The target is a bacterial phosphatidic acid phosphatase type 2/haloperoxidase domain-containing protein.

Target sequence: MLSCLITAATVHAGDSIETGGDILAYFLPATAAGLTLAFKDFKGTVQFARSTAFALGATIALKYTTNETRPNGERYSFPSGHSAVSFASAEFIRKRYGWEYGVPAYAVAAFVAYSRVEARQHYTHDVVAGAAIGIASSYLFTKPYKGWGLQPEATSKYYGMRLTRSW

Starting nanobody, numbered sequentially: QVQLVESGGGLVQAGGSLRLSCAASGFLSDDAVFHWYRQAPGKEREWVAAIDRGRPSTHYADSVKGRFTISRDNAKNTVYLQMNSLKPEDTAVYYCNVHDTPSPRYYYNYWGQGTQVTVSS

The predicted pose of the binder on its target:
């Protein structure tokens, strides 16, 4: 009984980083798309769709042409798709809506990349190349948001939202 | 530049055992991963097993799980493949491969020349 409980706990703890990274890899692009809906930002939606399609297309083409073996023996290691999509999402958020949203988005993307290496799904250069593809794609296809904006604001005694407009 | 030399192949009867060695000469980072592949006549090269140089991580193809064991001796820069309960379908040339990415800018992928393993009925 006790040894079974110890074994089960050990196995469960070993999967948590990969599971967290997989969940966040879906959460981040969903958040990017969700922000475009919340701001009623159709141009942002189109820009994110274009950057994602380009990043995925480049990633898939490189996977098939290089056909590298992963640390765990599976194929198509280079570059990391999780990393490409996560960093494309983070850079879209950063460039479209600013660093207040971009800082946490990049932190999540970095964890997703880390989770791929820890799960032995990718080498470090796979996730770095994926990140570069994703960032470059969103940087090229994304323009700053120029309509009315709602910005979080925090000070030592106050936090709230500020309505701004850029021309 | 890293050179890989495999050894330990040979002829063995079904049910027998062999131990392959792969000695690496040259520098390998802690991020290096050693792989064993095999290629039977007329078939595509098939991945067999992997071991990380810098962490206790091993992986096996389903066809060899429970029969083959990969291990390493980092002091000698050598990886071993202990093959037990050998079957005629394990007959192939076995290749050692190392994939080393010491930084994001550097990718090294080295192959040995292979060692023949023949399992007779």
């Amino acid at each position: 009984m006790l040894s079974c409980l110890i074994t089960a706990a050990t196995v469960h703890a070993g999967d948590s980083i990969e599971t967290g990274g997989d969940i966040l890899a879906y959460f981040l692009p969903a958040t990017a798309a969700g922000l475009t809906l919340a701001f009623k930002d159709f141009k942002g939606t189109v820009q994110f769709a274009r950057s994602t399609a380009f990043a995925l297309g480049a990633t898939i083409a490189l996977k098939y042409t290089t056909n590298e073996t992963r640390p765990n023996g599976e194929r198509y290691s280079f570059p990391s798709g999780h990393s490409a999509v996560s960093f494309a999402s983070a850079e879209f958020i950063r460039k479209r809506y600013g660093w207040e949203y971009g800082v946490p988005a990049y932190a999540v993307a970095a964890f997703v990349a880390y989770s791929r290496v820890e799960a032995r799904q990718h080498y470090t250069h796979d996730v770095v190349a994926g990140a570069a593809i994703g960032i470059a794609s969103s940087y090229l296809f994304t323009k700053p948001y120029k309509g009315w904006g709602l910005q979080p604001e925090a000070t030592s005694k106050y936090y709230g939202m500020r309505l701004t407009r850029s021309w | 530049q890293v050179q890989l030399v495999e050894s330990g192949g040979g002829l063995v009867q079904a049910g027998g055992s062999l131990r392959l060695s792969c000695a690496a000469s040259g520098f390998l980072s802690d991020d290096a991963v050693f792989h064993w592949y095999r290629q039977a006549p007329g078939k595509e090269r098939e991945w067999v097993a992997a071991i990380d140089r810098g962490r206790p991580s091993t992986h096996y193809a389903d066809s060899v799980k429970g029969r083959f064991t990969i291990s390493r001796d980092n002091a000698k820069n050598t990886v071993y493949l202990q093959m037990n309960s050998l079957k005629p379908e394990d007959t192939a040339v076995y290749y050692c491969n190392v994939h080393d990415t010491p930084s994001p800018r550097y990718y090294y992928n080295y192959w040995g020349q292979g060692t023949q393993v023949t399992v007779s009925s």

All structures and outcomes here are computed, not measured, with each effect judged by comparing predicted interfaces.

## Mutant 1: positions 99 and 106

In the nanobody's CDR3 loop, histidine 99 goes to methionine and tyrosine 106 to tryptophan. His99 hydrogen-bonds to and rests against the target's Tyr123, while Tyr106 has no lasting contact.

Predicted affinity increases, and this mutant becomes the parent. Met99 gives up the hydrogen bond but touches both Tyr123 and the target's His125; Trp106 makes no consistent contact. Flexible methionine may fit the two rings well, though neither replacement can be credited alone.

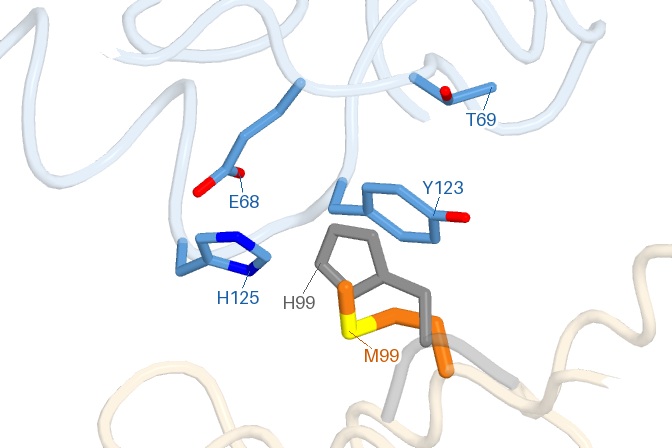
Histidine 99 to methionine near the target's Tyr123 and His125, with the old side chain gray, the new one orange and target residues blue. Dashes in these pictures mark polar contacts in a single prediction; the description keeps to bonds found in a majority of the models.

## Mutant 2: position 105

Also in CDR3, arginine 105, which has no regular partner on the target, changes to proline.

The mutant comes out ahead in the prediction and is the new parent. Pro105 meets the target's Val128, and Met99 reaches its Glu68. The nanobody's Thr101 leaves Tyr123 to hydrogen-bond with His125. Proline probably offers valine a compact nonpolar surface while stiffening the loop.

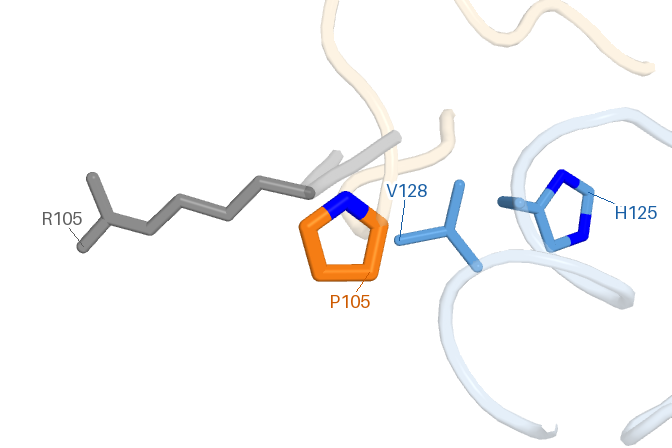
Arginine 105 to proline, superimposed near the target's His125 and Val128.

## Mutant 3: positions 59 and 99

Histidine 59 goes to glutamine in CDR2, and methionine 99 to lysine. His59 lies against the target's Asn72 and Arg120, and Met99 against its Glu68, Tyr123 and His125.

By the model, this mutant is far less likely to bind, so the parent stays. The nanobody docks differently, with Gln59 on the target's Gly73 and Lys99 in a salt bridge with its Glu74. That charge pair apparently cannot make up for the original contacts.

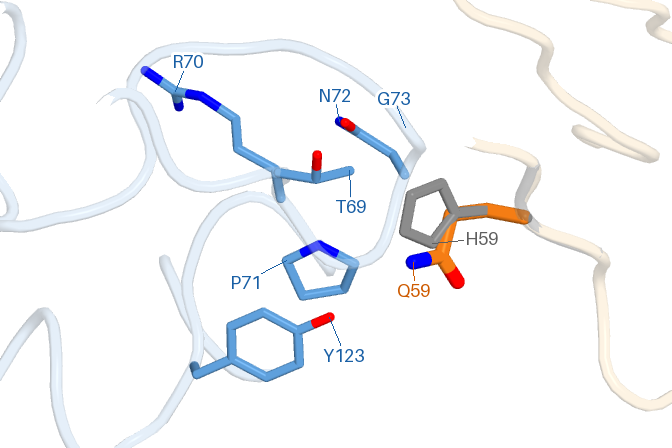
Histidine 59 to glutamine, superimposed near the target's Pro71, Asn72 and Gly73.

## Mutant 4: positions 99 and 104

Here the replacements are methionine 99 to glycine and proline 104 to alanine. Met99 has the same three partners, and Pro104 touches the target's Thr124 and Val128.

Predicted affinity decreases sharply, and both are dropped. The model cannot place the nanobody reliably. Each replacement removes nonpolar surface and loosens the backbone, so either could be responsible.

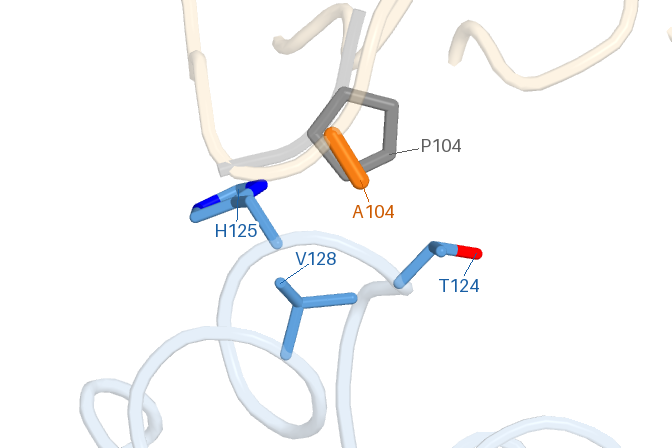
Proline 104 to alanine, overlaid on the parent's complex beside the target's Thr124, His125 and Val128.

## Mutant 5: position 107

Next comes tyrosine 107 to histidine, at a CDR3 position that leans on the target's His125.

The prediction is about level, and tyrosine stays. His107 keeps the contact, suggesting that a smaller aromatic ring can serve here.

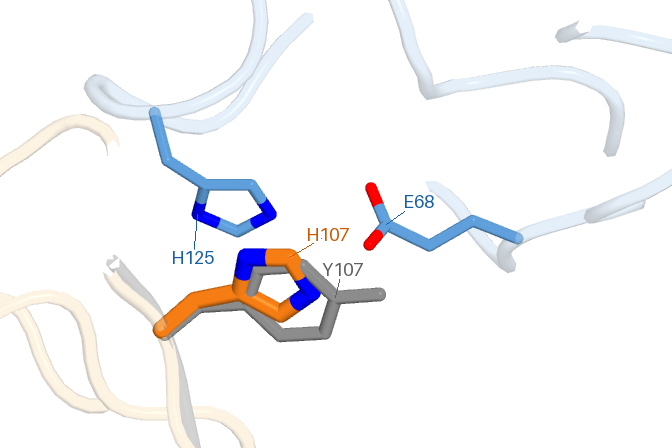
Tyrosine 107 to histidine, with the target's Glu68 and His125.

## Mutant 6: position 56

In CDR2, proline 56 goes to aspartate. The proline has no persistent contact with the target.

Predicted affinity is essentially unchanged, so the parent stands. Asp56 finds no partner either, which may be why its charge is tolerated.

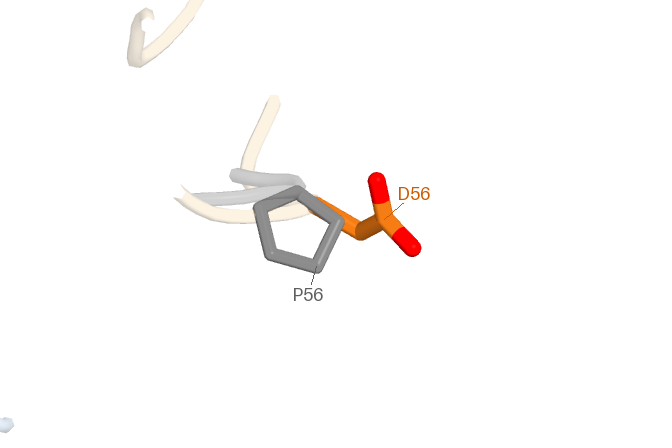
Proline 56 to aspartate, with no target residue near enough to draw.

## Mutant 7: positions 105 and 107

This mutant combines proline 105 to aspartate with tyrosine 107 to glutamate. The old residues touch the target's Val128 and His125, respectively.

It falls far behind in the prediction and is set aside. The nanobody shifts, neither acidic residue holds a contact, and Met99 and Thr101 lose interactions too. Carboxylates are costly to pull out of water, so they are probably poor substitutes for rings here.

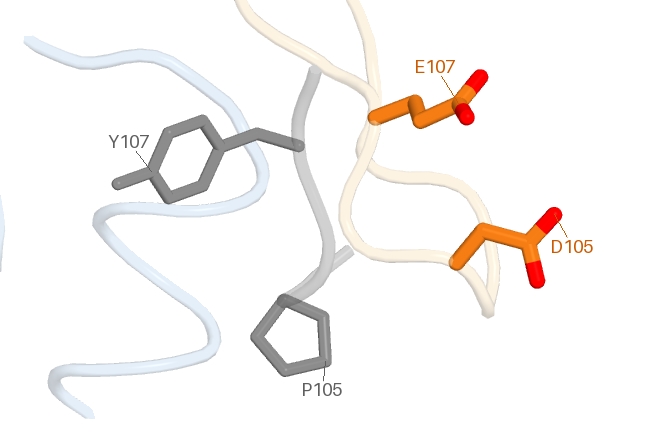
Proline 105 to aspartate and tyrosine 107 to glutamate, superimposed, with no target residue in drawing range.

## Mutant 8: position 55

Arginine 55 changes to aspartate in CDR2. The arginine forms a salt bridge with the target's Glu118, but also lies against its like-charged Arg120.

The model rates binding as much less likely, and arginine is kept. Asp55 pairs with Arg120, but the Glu118 bridge is gone. The nanobody's Asp52 already pairs with Arg120 in the starting design, so a second acid may add little while bringing negative charge toward Glu118.

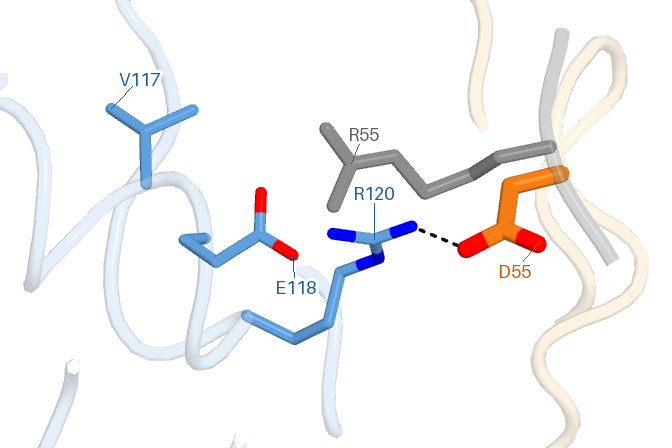
Arginine 55 to aspartate beside the target's Glu118 and Arg120.

## Mutant 9: position 100

Back in CDR3, aspartate 100, which makes no sustained target contact, goes to asparagine.

Predicted affinity rises, making this the parent. Asn100 has no partner either, but its neighbors rearrange. Pro105 now touches the target's Thr124, and its backbone hydrogen-bonds to Thr124 and to the backbone of His125. Met99 loses Glu68 and His125, and Thr101 loses its hydrogen bond. Removing the charge may let the loop settle differently.

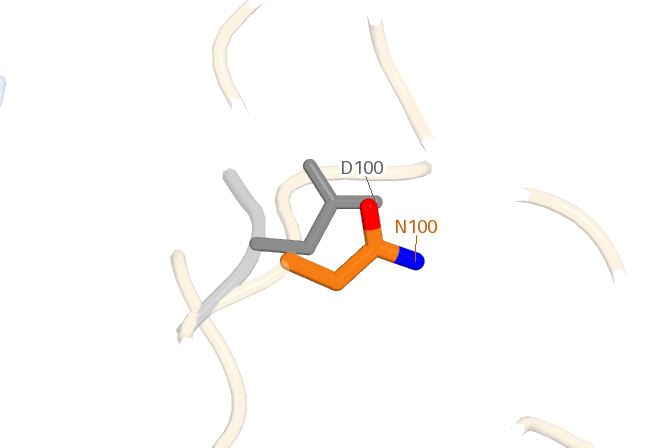
Aspartate 100 to asparagine, superimposed, with no target residue close enough to show.

## Mutant 10: position 105

The replacement is proline 105 to asparagine. Pro105 now sits against the target's Thr124 and Val128 and makes those two backbone hydrogen bonds.

The parent keeps its place, as the mutant comes out behind in the prediction. Asn105 only grazes Val128 and makes neither bond. Met99 regains Glu68, but the nanobody's Trp47, Trp106 and Tyr107 each lose a contact. Proline's ring likely holds the backbone in a bonding position.

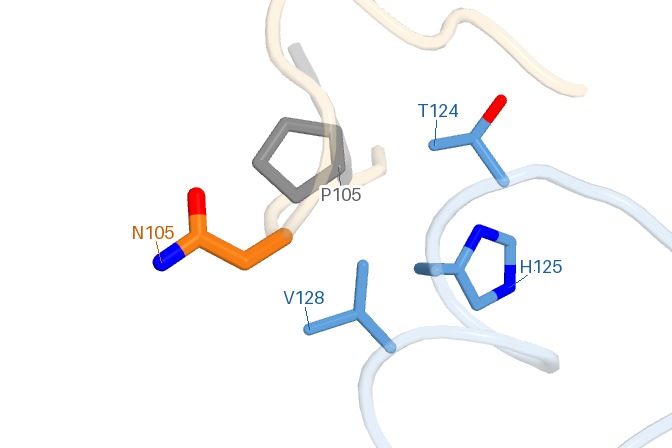
Proline 105 to asparagine near the target's Thr124, His125 and Val128.

## Mutant 11: position 99

Methionine 99, now touching only the target's Tyr123, goes to asparagine.

A steep decrease in predicted affinity leaves the parent in place. The nanobody adopts another orientation, with Asn99 against the target's Glu74. A short polar side chain probably covers the tyrosine ring poorly.

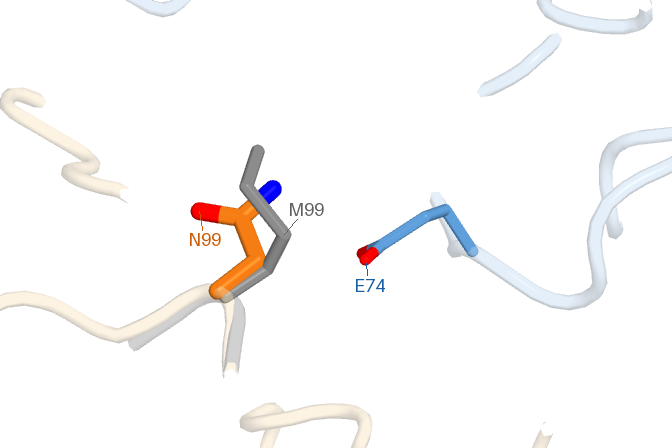
Methionine 99 to asparagine, superimposed beside the target's Glu74.

## Mutant 12: positions 55 and 57

CDR2 takes two replacements, arginine 55 to phenylalanine and serine 57 to proline. Arg55 bridges to the target's Glu118 and lies along its Arg120, which Ser57 just brushes.

This pair is less likely to bind, by the model, and is not kept. Phe55 only skims Arg120, and Pro57 has no stable contact. Losing the salt bridge is a plausible cause, consistent with mutant 8, though proline may also distort the loop.

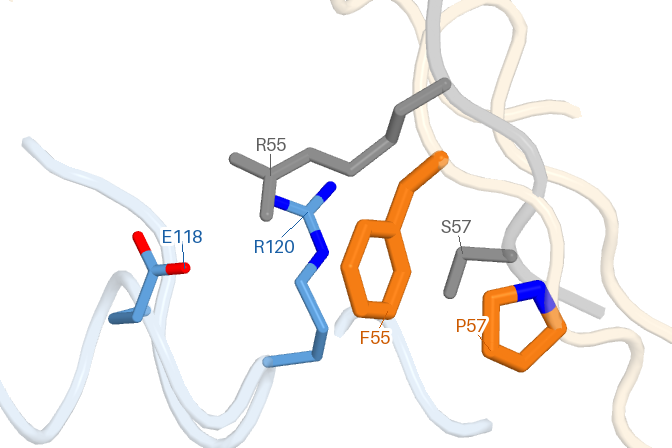
Arginine 55 to phenylalanine and serine 57 to proline, with the target's Glu118 and Arg120.

## Mutant 13: positions 105 and 107

Proline 105 goes to phenylalanine, and tyrosine 107 also to phenylalanine. Pro105 engages the target's Thr124, His125 and Val128. Tyr107 touches its Tyr123 and His125, with a backbone hydrogen bond to the latter.

The prediction puts this mutant far behind, so neither carries forward. The nanobody slides: Phe105 lands on the target's Leu56, Phe107 loses its partners, and framework residues Tyr37 and Trp47 no longer rest on the target's Thr69. Since position 107 tolerated histidine earlier, losing the proline is the likelier cause, but the pair leaves that unproven.

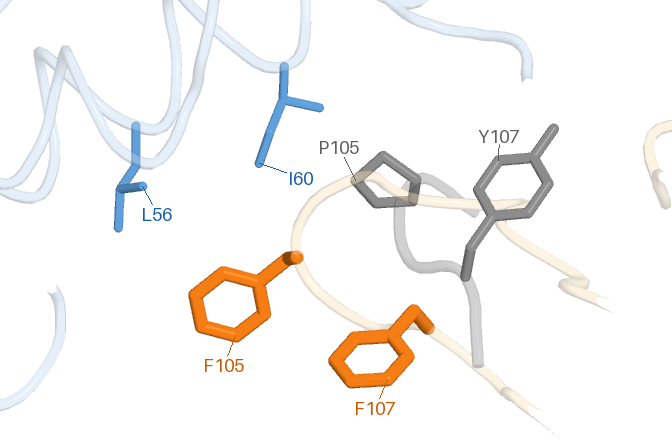
Proline 105 to phenylalanine and tyrosine 107 to phenylalanine, superimposed near the target's Leu56 and Ile60.

## Mutant 14: position 33

In CDR1, valine 33 changes to glutamine. The valine nestles against the target's Tyr123.

Binding becomes far less likely in the model, and valine remains. No dependable docked arrangement emerges. Glutamine may be too long and polar for this spot beside the ring.

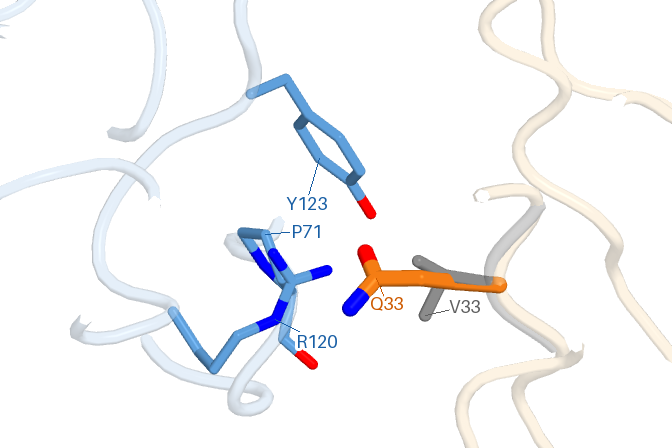
Valine 33 to glutamine, overlaid on the parent's complex near the target's Pro71, Arg120 and Tyr123.

## Mutant 15: position 106

Tryptophan 106, which in this parent touches the target's His125, goes to arginine.

Predicted affinity decreases, so tryptophan is retained. Arg106 holds no contact, Pro105 loses Thr124, and Trp47 loses Thr69, although Met99 regains His125. The broad tryptophan ring may help seat the neighboring backbone.

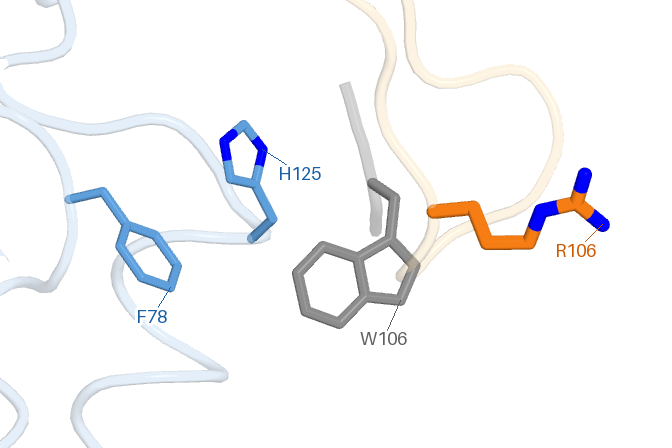
Tryptophan 106 to arginine near the target's Phe78 and His125.

## Mutant 16: position 99

Methionine 99 changes to aspartate at its contact with the target's Tyr123.

The mutant trails the parent by a wide margin in the prediction and is discarded. Its position on the target is left unresolved. Aspartate probably both uncovers the ring and brings a charge that is hard to bury.

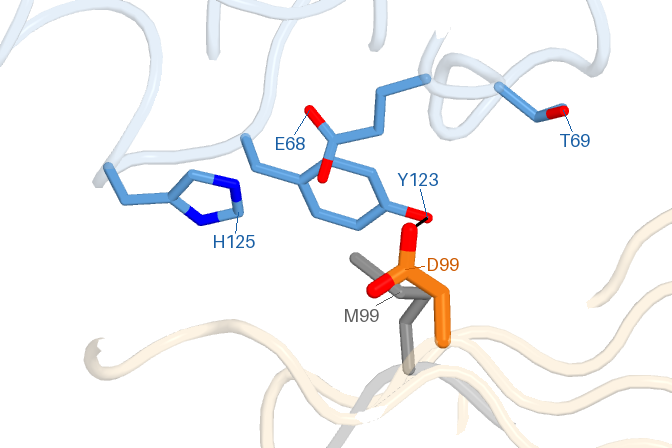
Methionine 99 to aspartate, with the target's Glu68, Thr69, Tyr123 and His125.

## What the predictions favor

The best design is mutant 9, carrying Met99, Asn100, Pro105 and Trp106. It comes out far ahead of the start in the prediction, with a confidently modelled interface.

Final sequence: QVQLVESGGGLVQAGGSLRLSCAASGFLSDDAVFHWYRQAPGKEREWVAAIDRGRPSTHYADSVKGRFTISRDNAKNTVYLQMNSLKPEDTAVYYCNVMNTPSPPWYYNYWGQGTQVTVSS

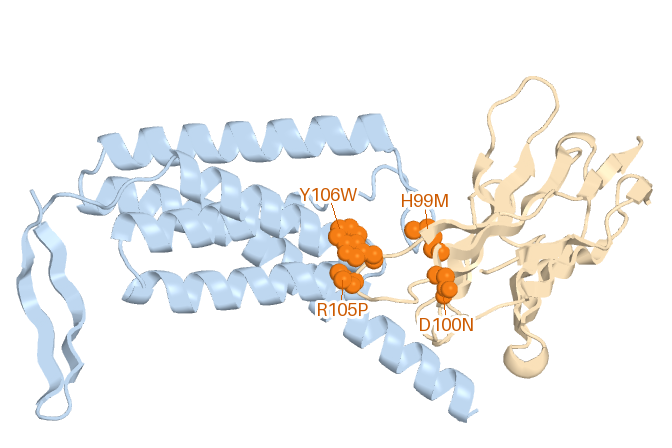
The final complex, with the target pale blue, the nanobody pale orange and side chains that differ from the start as orange spheres.

The predictions favor nonpolar side chains around the target's Tyr123, supplied by the nanobody's Val33 and Met99. Along the target's Thr124, His125 and Val128, they favor proline at 105 with its backbone hydrogen bonds, aromatic rings at 106 and 107, and neutral asparagine over aspartate at 100.

The target's Glu118 and Arg120 are best met by complementary charges, Arg55 and Asp52. The nanobody's His35, Tyr37, Trp47 and His59 cover the target loop from Thr69 to Gly73, though none was tested alone.

The changes to avoid, by the model, are glutamine at 33, short polar or charged residues at 99, and giving up Arg55, Pro105 or Trp106. A new salt bridge is not expected to help if it costs these existing contacts.